Side-chain swaps in an antibody Fv modelled against a Bacillales zinc-ribbon protein

The starting design is an antibody Fv that sits on a zinc-ribbon domain-containing protein from Bacillales. Its heavy chain meets a short target helix, while its light chain spreads over neighbouring loops and a second helix. All structures described here, and every gain, loss or lack of change, are computational estimates rather than measurements.

Target sequence: MTQTNDKLTCIKCGFEPEYESAEFCMNCGYELDSNYCTNDHCMSRNNGERIPLPSYACFCDGCGSESTYYLDGFISPSNVDRN

Starting design: VH: DVQLQESGPSLVKPSQTLSLTCSVTGDSVEFGPWSWIRKFPGNRLEYMGYVNNDGQAYYNPSLKSRISITRDTSKNQYYLDLNSVTTEDTATYYCANFNGTYWGQGTLVTVSA VL: DIVLTQSPATLSVTPGNSVSLSCRASQSVSRFLHWYQQKSHESPRLLIKYVSRSVSGIPSRFSGSGSGTDFTLSINSVETEDFGMYFCQQTMTLNSTFGGGTKLEIK

The predicted pose of the binder on its target:
């Protein structure tokens, strides 16, 4: 089960933009973008659209593939033995 | 080790159907998606479409009603059919997996009277 | 369709120098931008995936950067084996598209 935040929080600095239409973080200038599942099958089954994931998700809960945030090194799995 | 190999005719007449086969070894076509890409004279690449794990296909809208991509899991092959070809369909045709890590060697298909 | 515009069309370089190749998308492709090399009479070879991820077997002198609509492939200290065509590809959508290519040639 994945969820997305309509207002994108800056993954680089954590700043929450004032508007949903913001394209860049006003605190650090980083381009705001969603965390996506990288699995092309998931895109195909979702009417050709990439599936947004919560900003904390390292892996897609539907297919187990890496997220774009994880591949870029912004997030890492927490203590998996305790979760 | 995954290998892809295109096979089929090198010459097709206008208005006929171009039919190509991609033979896959080292992996199963069940675990796709598997793609067709072509390269025109002048180095322009066009993504033609793919066939998914469940046998569903996606087609480039520019090829819409002319294209069919299918598979045969028992032969470990997938196929391209392009109907009603014209000289503008002359290109080198490649099979490849969707993420582009494995490509066939390419086969030149010339459409000429 | 998402249009990928590569520049320059041709880039002449003396081996040992470094170069950068540009790919610009007509709309955001997020991180779904990949780079290929194609030498004469060969199939395309994947160099960089997801903007900046290295591919096994590809020399470390190849690197990628960028985000959204503006992407760069960098080749540090070009070698003679690097000459050929370079293409970017987006897979943000099912209707994947390629850039027009940059030819890297000896100066």
């Amino acid at each position: 089960m994945t969820q997305t935040n309509d207002k994108l929080t800056c993954i680089k600095c954590g700043f929450e933009p004032e508007y949903e239409s913001a394209e860049f973080c006003m605190n650090c200038g980083y381009e705001l973008d969603s965390n996506y599942c990288t699995n092309d099958h998931c895109m195909s089954r979702n009417n050709g659209e990439r599936i947004p994931l919560p900003s904390y998700a390292c892996f897609c809960d539907g297919c187990g593939s890496e997220s774009t945030y994880y591949l870029d090194g912004f997030i890492s799995p927490s203590n998996v033995d305790r979760n | 080790d995954v290998q892809l190999q295109e096979s089929g005719p090198s010459l097709v007449k206008p208005s006929q159907t171009l039919s190509l086969t991609c033979s896959v070894t080292g992996d199963s076509v069940e675990f796709g998606p598997w793609s067709w890409i072509r390269k025109f004279p002048g180095n322009r690449l066009e993504y033609m479409g793919y066939v998914n794990n469940d046998g569903q296909a996606y087609y480039n809208p520019s090829l819409k009603s002319r294209i069919s991509i299918t598979r045969d899991t028992s032969k470990n092959q997938y196929y391209l059919d392009l109907n009603s070809v014209t000289t503008e369909d002359t290109a080198t045709y490649y099979c490849a997996n969707f993420n582009g890590t494995y490509w066939g060697q390419g086969t030149l298909v010339t459409v000429s009277a | 369709d998402i249009v990928l515009t590569q520049s320059p069309a041709t880039l002449s370089v003396t081996p040992g120098n470094s170069v950068s190749l540009s790919c610009r998308a007509s709309q955001s492709v997020s991180r779904f931008l990949h780079w290929y090399q194609q030498k004469s009479h060969e199939s395309p070879r994947l160099l960089i995936k997801y903007v900046s991820r290295s591919v096994s077997g590809i020399p470390s002198r190849f690197s990628g950067s960028g985000s959204g609509t503006d992407f760069t492939l960098s080749i540090n200290s070009v070698e003679t084996e690097d000459f050929g065509m370079y293409f970017c590809q987006q897979t943000m959508t099912l209707n994947s598209t390629f850039g027009g290519g940059t030819k890297l040639e000896i100066k």

Binder residues carry the prefix H: (heavy) or L: (light), and target residues have none. Numbering is sequential along each chain and follows no antibody convention.

Initially, H:Pro33, H:Asn52 and H:Asn53 gather around target His41, and H:Phe98 rests against Asp40. L:Phe32 lies among Tyr36, Thr38, Arg50 and Thr68, with L:Tyr50 and L:Met92 sharing parts of that surface, while L:Arg31 forms a salt bridge with Asp72. Each round modifies the template, meaning the best design so far, and is compared with it.

Round 1 swaps H:glycine 32 to threonine, H:asparagine 53 to threonine and L:serine 30 to glutamate. The glycine grazes His41, the asparagine hydrogen-bonds to it, and the serine bonds to Asp33 while touching Tyr36. Predicted binding is reduced, and the swaps are dropped. No reliable pose emerges. Glutamate may be repelled by Asp33, although its effect is not isolated.

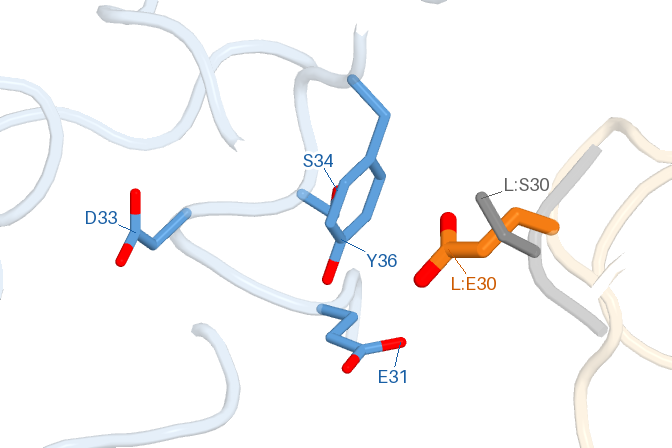
L:serine 30 to glutamate near Asp33 and Tyr36, with the old side chain gray, the new one orange and target residues blue. In every panel, a dashed line is a polar contact in that particular model; the text goes by what most predictions agree on, which may be fewer bonds.

Round 2 changes only L:phenylalanine 32 to tryptophan, replacing the ring that contacts Tyr36, Thr38, Arg50 and Thr68. The variant underperforms in silico and is discarded. It cannot be placed with confidence, perhaps because the larger indole fits this site poorly.

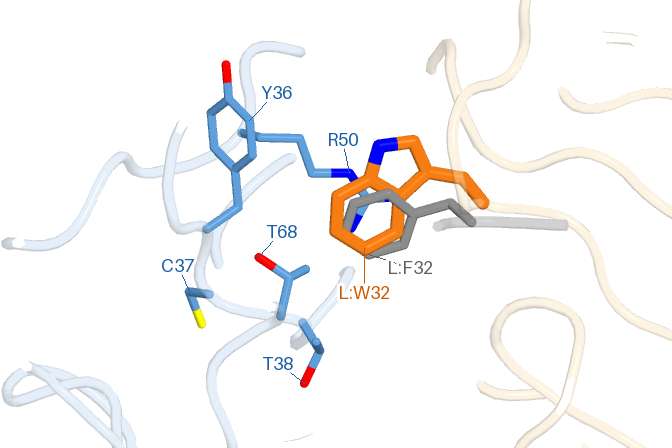
L:phenylalanine 32 to tryptophan among Tyr36, Thr38, Arg50 and Thr68.

Round 3 swaps H:phenylalanine 98 to leucine and H:asparagine 99 to aspartate. The former rests on Asp40, and the latter has no persistent contact. The modelled interface improves, and both swaps enter the template. Leucine still meets Asp40, while the aspartate stays unengaged. Elsewhere, H:Asp54 gains a salt bridge with Arg45, and L:Ser28 replaces L:Ser67 as a hydrogen-bond partner of Glu31. A small shift in seating may be responsible, but neither swap can be credited alone.

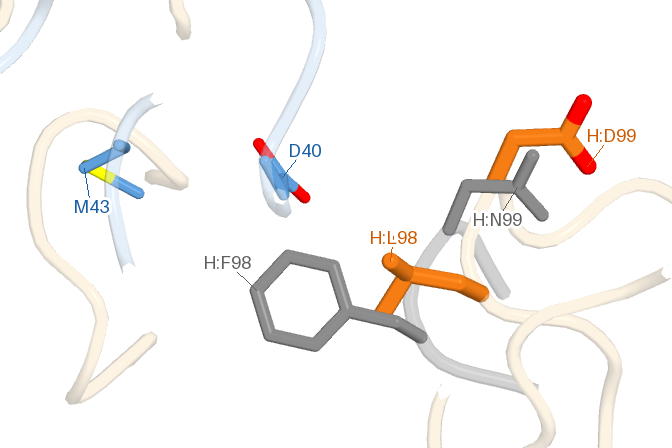
H:phenylalanine 98 to leucine and H:asparagine 99 to aspartate, with Asp40 and Met43.

Round 4 takes L:serine 28 to arginine, at the position now hydrogen-bonded to Glu31. This design is expected to be a stronger binder and becomes the template. The arginine lies along Glu31, forms a salt bridge with it and hydrogen-bonds to the backbone of Leu32. Its length and positive charge probably suit this acidic loop better than a short hydroxyl side chain does.

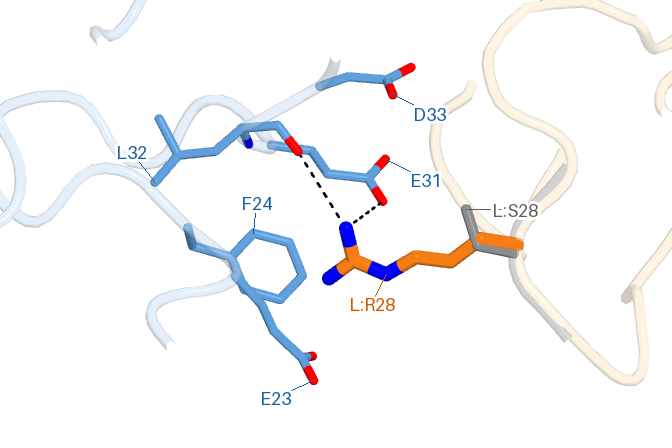
L:serine 28 to arginine beside Glu23, Glu31 and Leu32.

Round 5 combines L:phenylalanine 32 to leucine, L:tyrosine 50 to aspartate, L:serine 52 to asparagine and L:threonine 91 to lysine. The phenylalanine occupies the Tyr36 site, the tyrosine covers Thr38 and Leu71, the serine brushes Asp72, and the threonine's backbone bonds to Arg50. The combination comes out far behind in the prediction and is dropped. L:Lys91 gains a salt bridge with Asp40, but L:Leu32 reaches neither Tyr36 nor Thr68, and L:Ser30 also loses Tyr36. Lost aromatic packing plausibly outweighs the new charge pair.

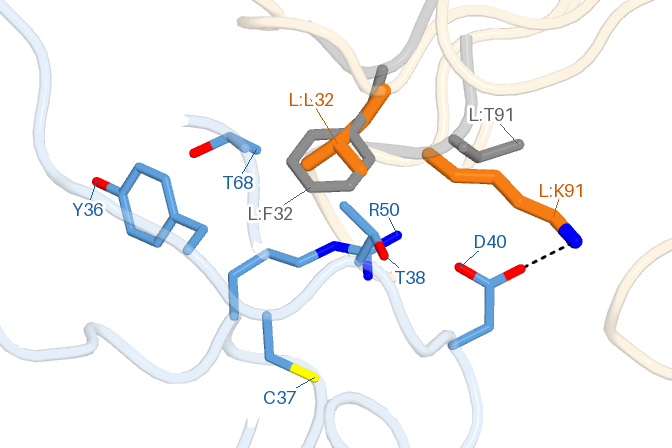
L:phenylalanine 32 to leucine and L:threonine 91 to lysine, with Tyr36, Asp40, Arg50 and Thr68.

Round 6 swaps H:tyrosine 50 to arginine, L:phenylalanine 32 to proline, L:arginine 53 to proline and L:leucine 94 to threonine. Besides the phenylalanine's contacts, the tyrosine skims Asp40 and Ser44, the arginine engages Glu66 and Leu71, and the leucine touches Met43, Ser44 and Gly48. Predicted binding is greatly reduced, so the template stands. With no dependable pose, the cause is uncertain, but prolines could both remove contacts and distort the binding loops.

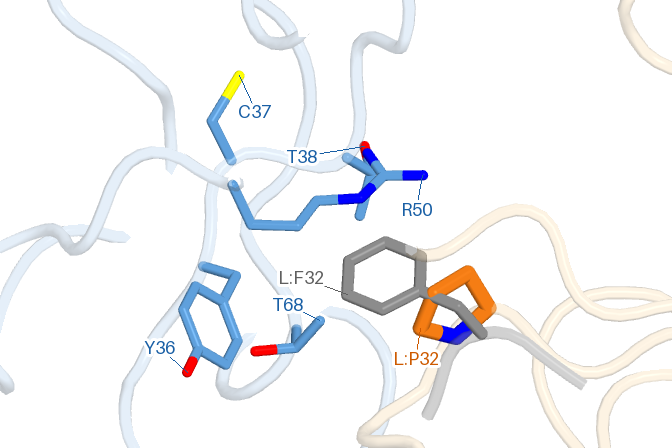
L:phenylalanine 32 to proline, overlaid on the template's pose near Tyr36, Thr38 and Arg50.

Round 7 changes L:arginine 28 to threonine, L:serine 30 to asparagine, L:phenylalanine 32 to tyrosine and L:leucine 94 to methionine. Their partners include Glu31, Asp33, Tyr36 and Met43, respectively. The variant underperforms by a wide margin in silico and is set aside. Its placement is unresolved. Removing the Glu31 salt bridge and adding a hydroxyl to a closely surrounded ring may both contribute.

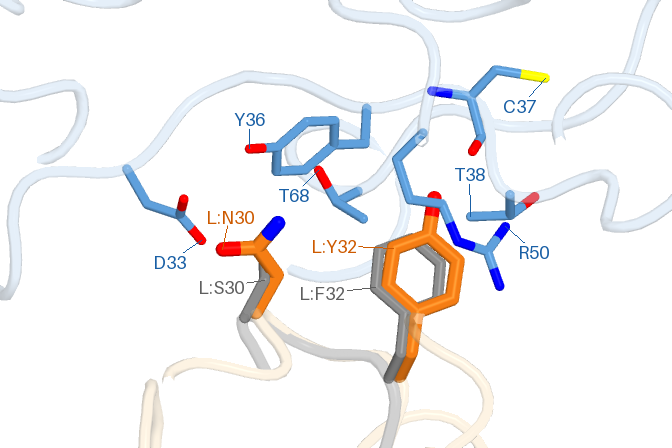
L:phenylalanine 32 to tyrosine and L:serine 30 to asparagine, overlaid on the template's pose near Asp33, Tyr36 and Arg50.

Round 8 pairs H:asparagine 52 to aspartate with L:arginine 28 to serine. The asparagine hydrogen-bonds to His41, and the arginine holds Glu31 and the Leu32 backbone. The modelled interface deteriorates, and neither swap is kept. The aspartate touches His41 without bonding, and the serine offers only a hydrogen bond to Glu31, although H:Tyr50 gains one to Ser44. Undoing round 4 probably explains at least part of the loss.

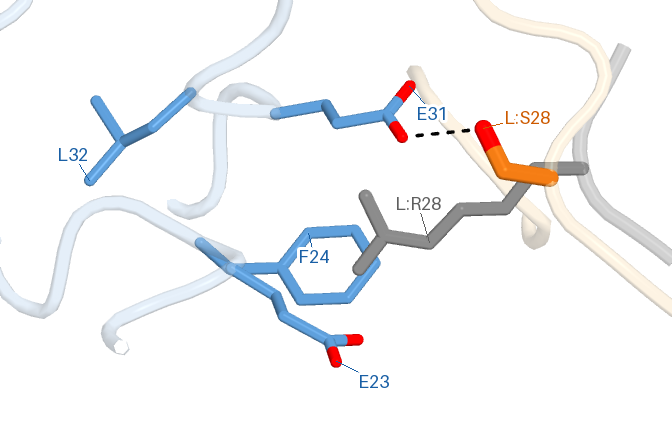
L:arginine 28 to serine near Glu23, Glu31 and Leu32.

Round 9 swaps H:glycine 32 to aspartate, at a position with no lasting target contact. Predicted binding is essentially unchanged, and the template retains glycine. H:Tyr50 picks up a hydrogen bond to His41, but the aspartate finds no partner, which may explain the neutral result.

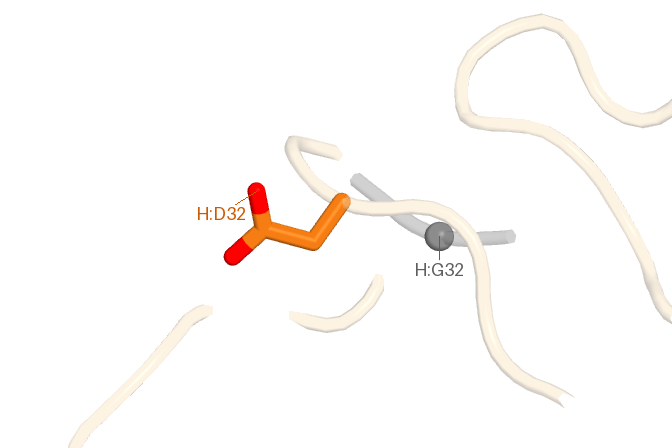
H:glycine 32 to aspartate, with no target residue near enough to draw.

Round 10 introduces H:tyrosine 50 to phenylalanine, H:asparagine 52 to tyrosine, L:serine 30 to isoleucine and L:phenylalanine 32 to tyrosine. In the template these residues respectively skim Asp40 and Ser44, bond to His41, bond to Asp33 and fill the Tyr36 site. The prediction puts this variant far behind, and it is dropped. No trustworthy pose is available, but losing small hydrogen-bonding groups while altering the L:Phe32 ring is a plausible cause.

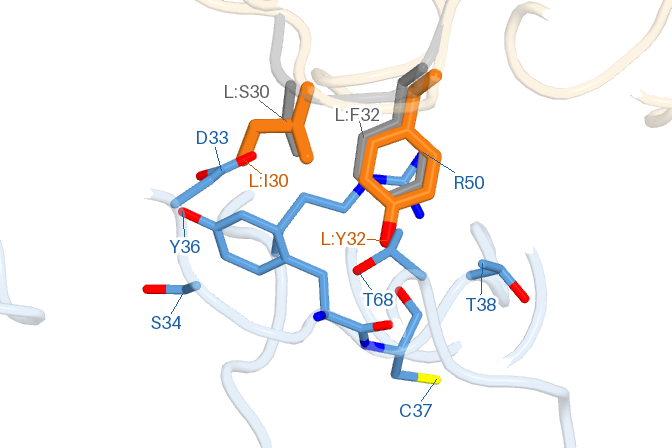
L:phenylalanine 32 to tyrosine and L:serine 30 to isoleucine, overlaid on the template's pose near Asp33, Tyr36 and Thr68.

Round 11 swaps H:asparagine 52 to aspartate, H:asparagine 53 to aspartate, L:arginine 28 to serine and L:threonine 91 to alanine. H:Asn52 bonds to His41, H:Asn53 now lacks a stable contact, L:Arg28 pairs with Glu31, and the L:Thr91 backbone bonds to Arg50. The result is expected to be a weaker binder and is not retained. Both aspartates merely graze His41, while alanine preserves the backbone bond. As in round 8, the missing Glu31 salt bridge and His41 hydrogen bond are the likely costs.

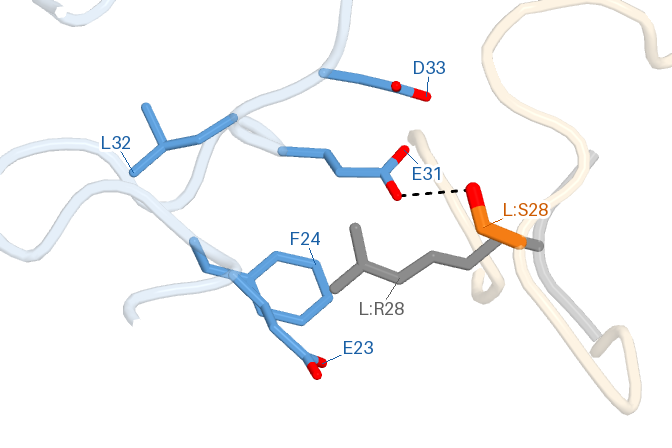
L:arginine 28 to serine beside Glu31, Leu32 and Asp33.

Round 12 changes H:proline 33 to tyrosine, L:arginine 31 to lysine and L:arginine 53 to lysine. The proline no longer has a consistent contact, L:Arg31 meets Thr68 and Asp72, and L:Arg53 meets Glu66 and Leu71. The variant comes out about level in the prediction, leaving the template in place. Tyrosine reaches His41, L:Lys31 preserves the Asp72 salt bridge, and L:Lys53 trades the Glu66 bridge for a bond to the Leu71 backbone. These gains and losses may cancel.

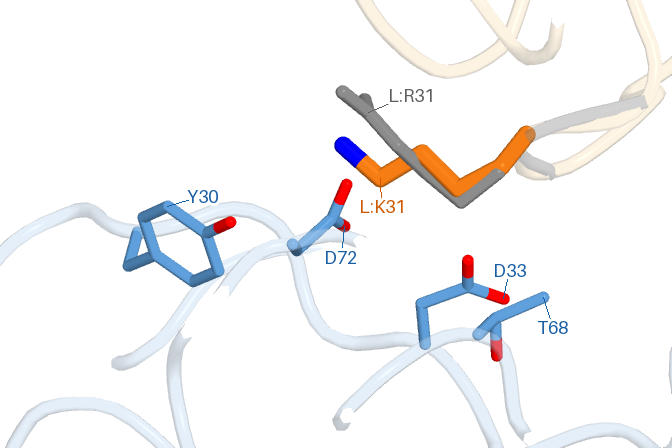
L:arginine 31 to lysine near Thr68 and Asp72.

Round 13 swaps H:tyrosine 50 to histidine, L:serine 52 to glycine and L:leucine 94 to tyrosine. The tyrosine lightly touches Asp40 and Ser44, the serine brushes Asp72, and the leucine lies against Met43, Ser44 and Gly48. Performance in silico is much the same, and the swaps are not adopted. H:His50 bonds to Ser44, while L:Tyr94 gives up Met43 and Ser44 but gains a backbone-to-backbone bond with Gly48. New hydrogen bonds, including others to His41 and Arg50, may simply offset the lost packing.

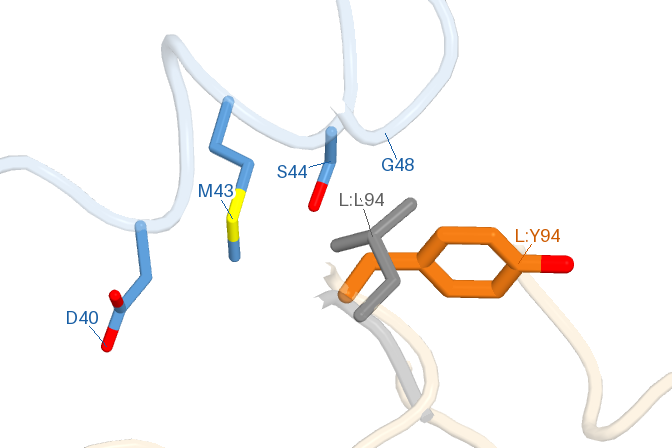
L:leucine 94 to tyrosine beside Met43, Ser44 and Gly48.

Round 14 combines H:tyrosine 50 to phenylalanine, L:phenylalanine 32 to aspartate, L:tyrosine 50 to arginine and L:serine 52 to glycine. The light-chain rings cover a patch including Tyr36, Thr38 and Leu71, whereas the other two residues make only glancing contact. A much weaker binder is expected, and the template is kept. The model settles on no convincing pose, possibly because charged groups substitute poorly for aromatic surfaces here.

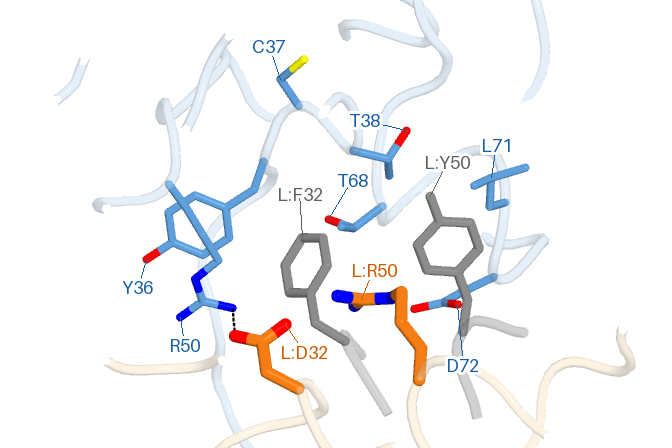
L:phenylalanine 32 to aspartate and L:tyrosine 50 to arginine, with Tyr36, Thr38, Arg50 and Leu71.

Round 15 combines H:glycine 32 to aspartate, H:proline 33 to tyrosine, L:arginine 53 to lysine and L:leucine 94 to histidine. Neither heavy-chain residue has a regular partner, the arginine contacts Glu66 and Leu71, and the leucine contacts Met43, Ser44 and Gly48. The variant comes out ahead in the prediction and becomes the template. H:Asp32 now bonds to His41 in place of H:Asn52, and H:Tyr33 lies against His41 and Ser44. L:Lys53 keeps only Leu71, and L:His94 makes a backbone-to-backbone bond with Gly48. H:Tyr50 gains a hydrogen bond to Ser44, as does L:Tyr50 to the Thr38 backbone. The first three swaps appear in neutral rounds 9 and 12, so the benefit may come from their combination, from the histidine, or both.

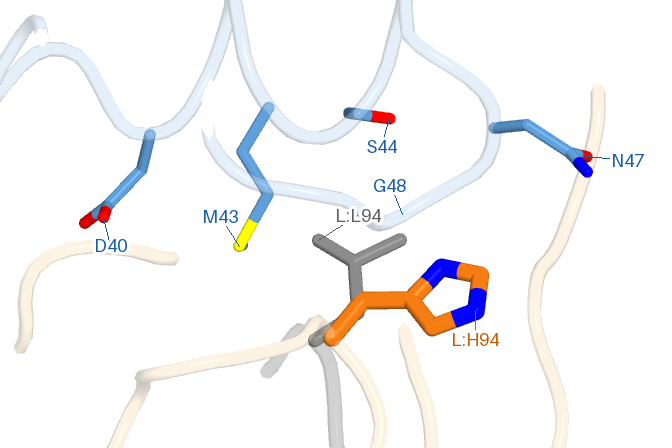
L:leucine 94 to histidine near Met43, Ser44, Asn47 and Gly48.

Round 16 swaps L:arginine 31 to lysine, L:tyrosine 50 to leucine and L:threonine 91 to glycine. The arginine pairs with Asp72, the tyrosine engages Thr38 and Leu71, and the threonine now bonds to Arg50 through both backbone and side chain. Predicted binding is reduced, and the swaps are discarded. Lysine preserves the arginine's contacts, but leucine loses Leu71 and the Thr38 backbone bond, and glycine keeps only the backbone link to Arg50. H:Tyr50 also releases Ser44. These losses seem to outweigh new bonds to His41 and Glu66.

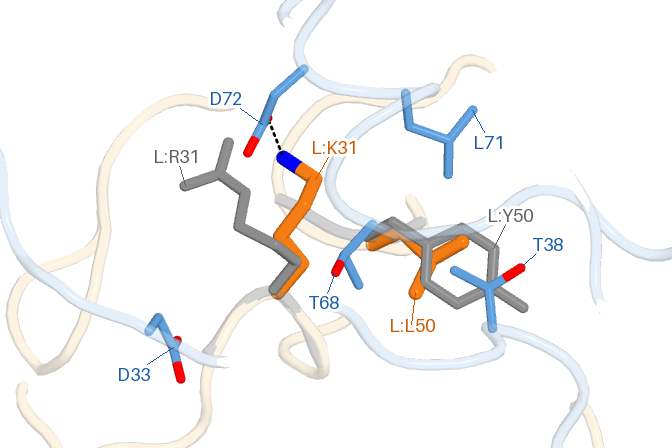
L:arginine 31 to lysine and L:tyrosine 50 to leucine, with Thr38, Thr68, Leu71 and Asp72.

Round 17 changes H:alanine 57 to threonine, H:glycine 100 to leucine and L:arginine 31 to lysine. Only the arginine has sustained contacts, with Thr68 and Asp72. The variant outperforms the template in silico and replaces it. Lysine keeps those contacts, and the new heavy-chain residues remain unengaged. H:Leu98 now also reaches His41, while L:Arg28 loses its bond to the Leu32 backbone. The contacts do not clearly explain the gain.

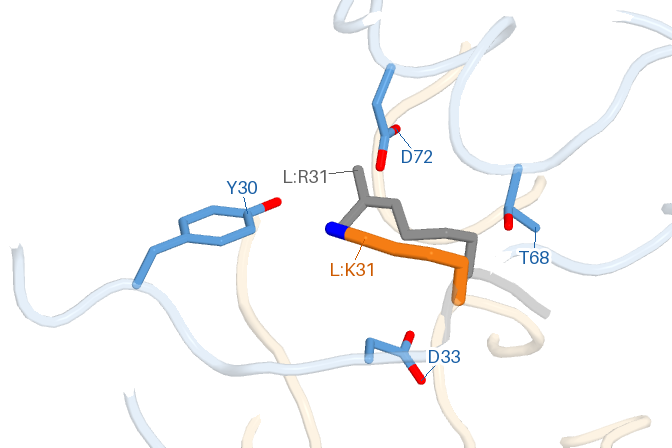
L:arginine 31 to lysine with Tyr30, Asp33, Thr68 and Asp72.

The round 17 design is the best overall, carrying the swaps from rounds 3, 4, 15 and 17. Its predicted binding is greatly improved over the start, and its interface is modelled with confidence.

Final design: VH: DVQLQESGPSLVKPSQTLSLTCSVTGDSVEFDYWSWIRKFPGNRLEYMGYVNNDGQTYYNPSLKSRISITRDTSKNQYYLDLNSVTTEDTATYYCANLDLTYWGQGTLVTVSA VL: DIVLTQSPATLSVTPGNSVSLSCRASQRVSKFLHWYQQKSHESPRLLIKYVSKSVSGIPSRFSGSGSGTDFTLSINSVETEDFGMYFCQQTMTHNSTFGGGTKLEIK

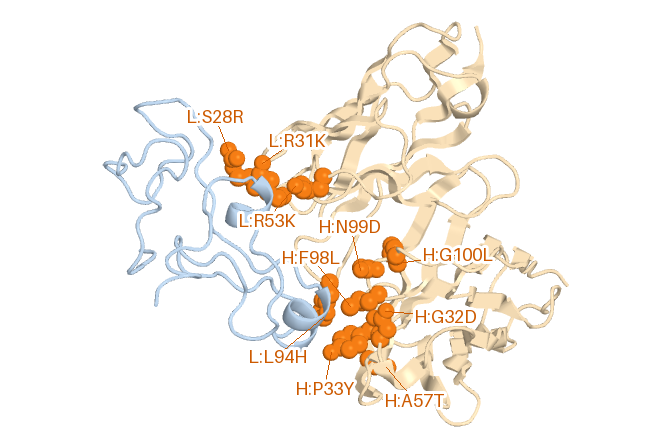
The whole final complex, with the target pale blue, the binder pale orange and side chains that differ from the start as orange spheres.

The predictions favor an aromatic light-chain core, with L:Phe32 among Tyr36, Thr38, Arg50 and Thr68, and L:Tyr50 spanning Thr38 and Leu71. Small hydroxyl side chains support it, L:Ser30 at Asp33 and L:Thr91 at Arg50, alongside packing from L:Met92. The acidic edges favor long, positive side chains. L:Arg28, the only gain traced to a single swap, finally bridges both Glu23 and Glu31, and either L:Arg31 or L:Lys31 serves Asp72. At the helix bearing Asp40, His41 and Ser44, the favored combination mixes hydrogen bonding and packing from H:Asp32, H:Tyr33, H:Tyr50 and H:Leu98. Nearby, L:His94 bonds to Gly48 through its backbone, at a position that also appears to tolerate leucine or tyrosine.

The predictions argue most consistently against replacing L:Phe32, since every design that does so falls behind, although only tryptophan is tested alone. They also disfavor shortening L:Arg28 to a neutral residue. Replacing L:Ser30, L:Tyr50, L:Thr91 or H:Asn52 looks unfavorable too, on the less direct evidence of combined swaps.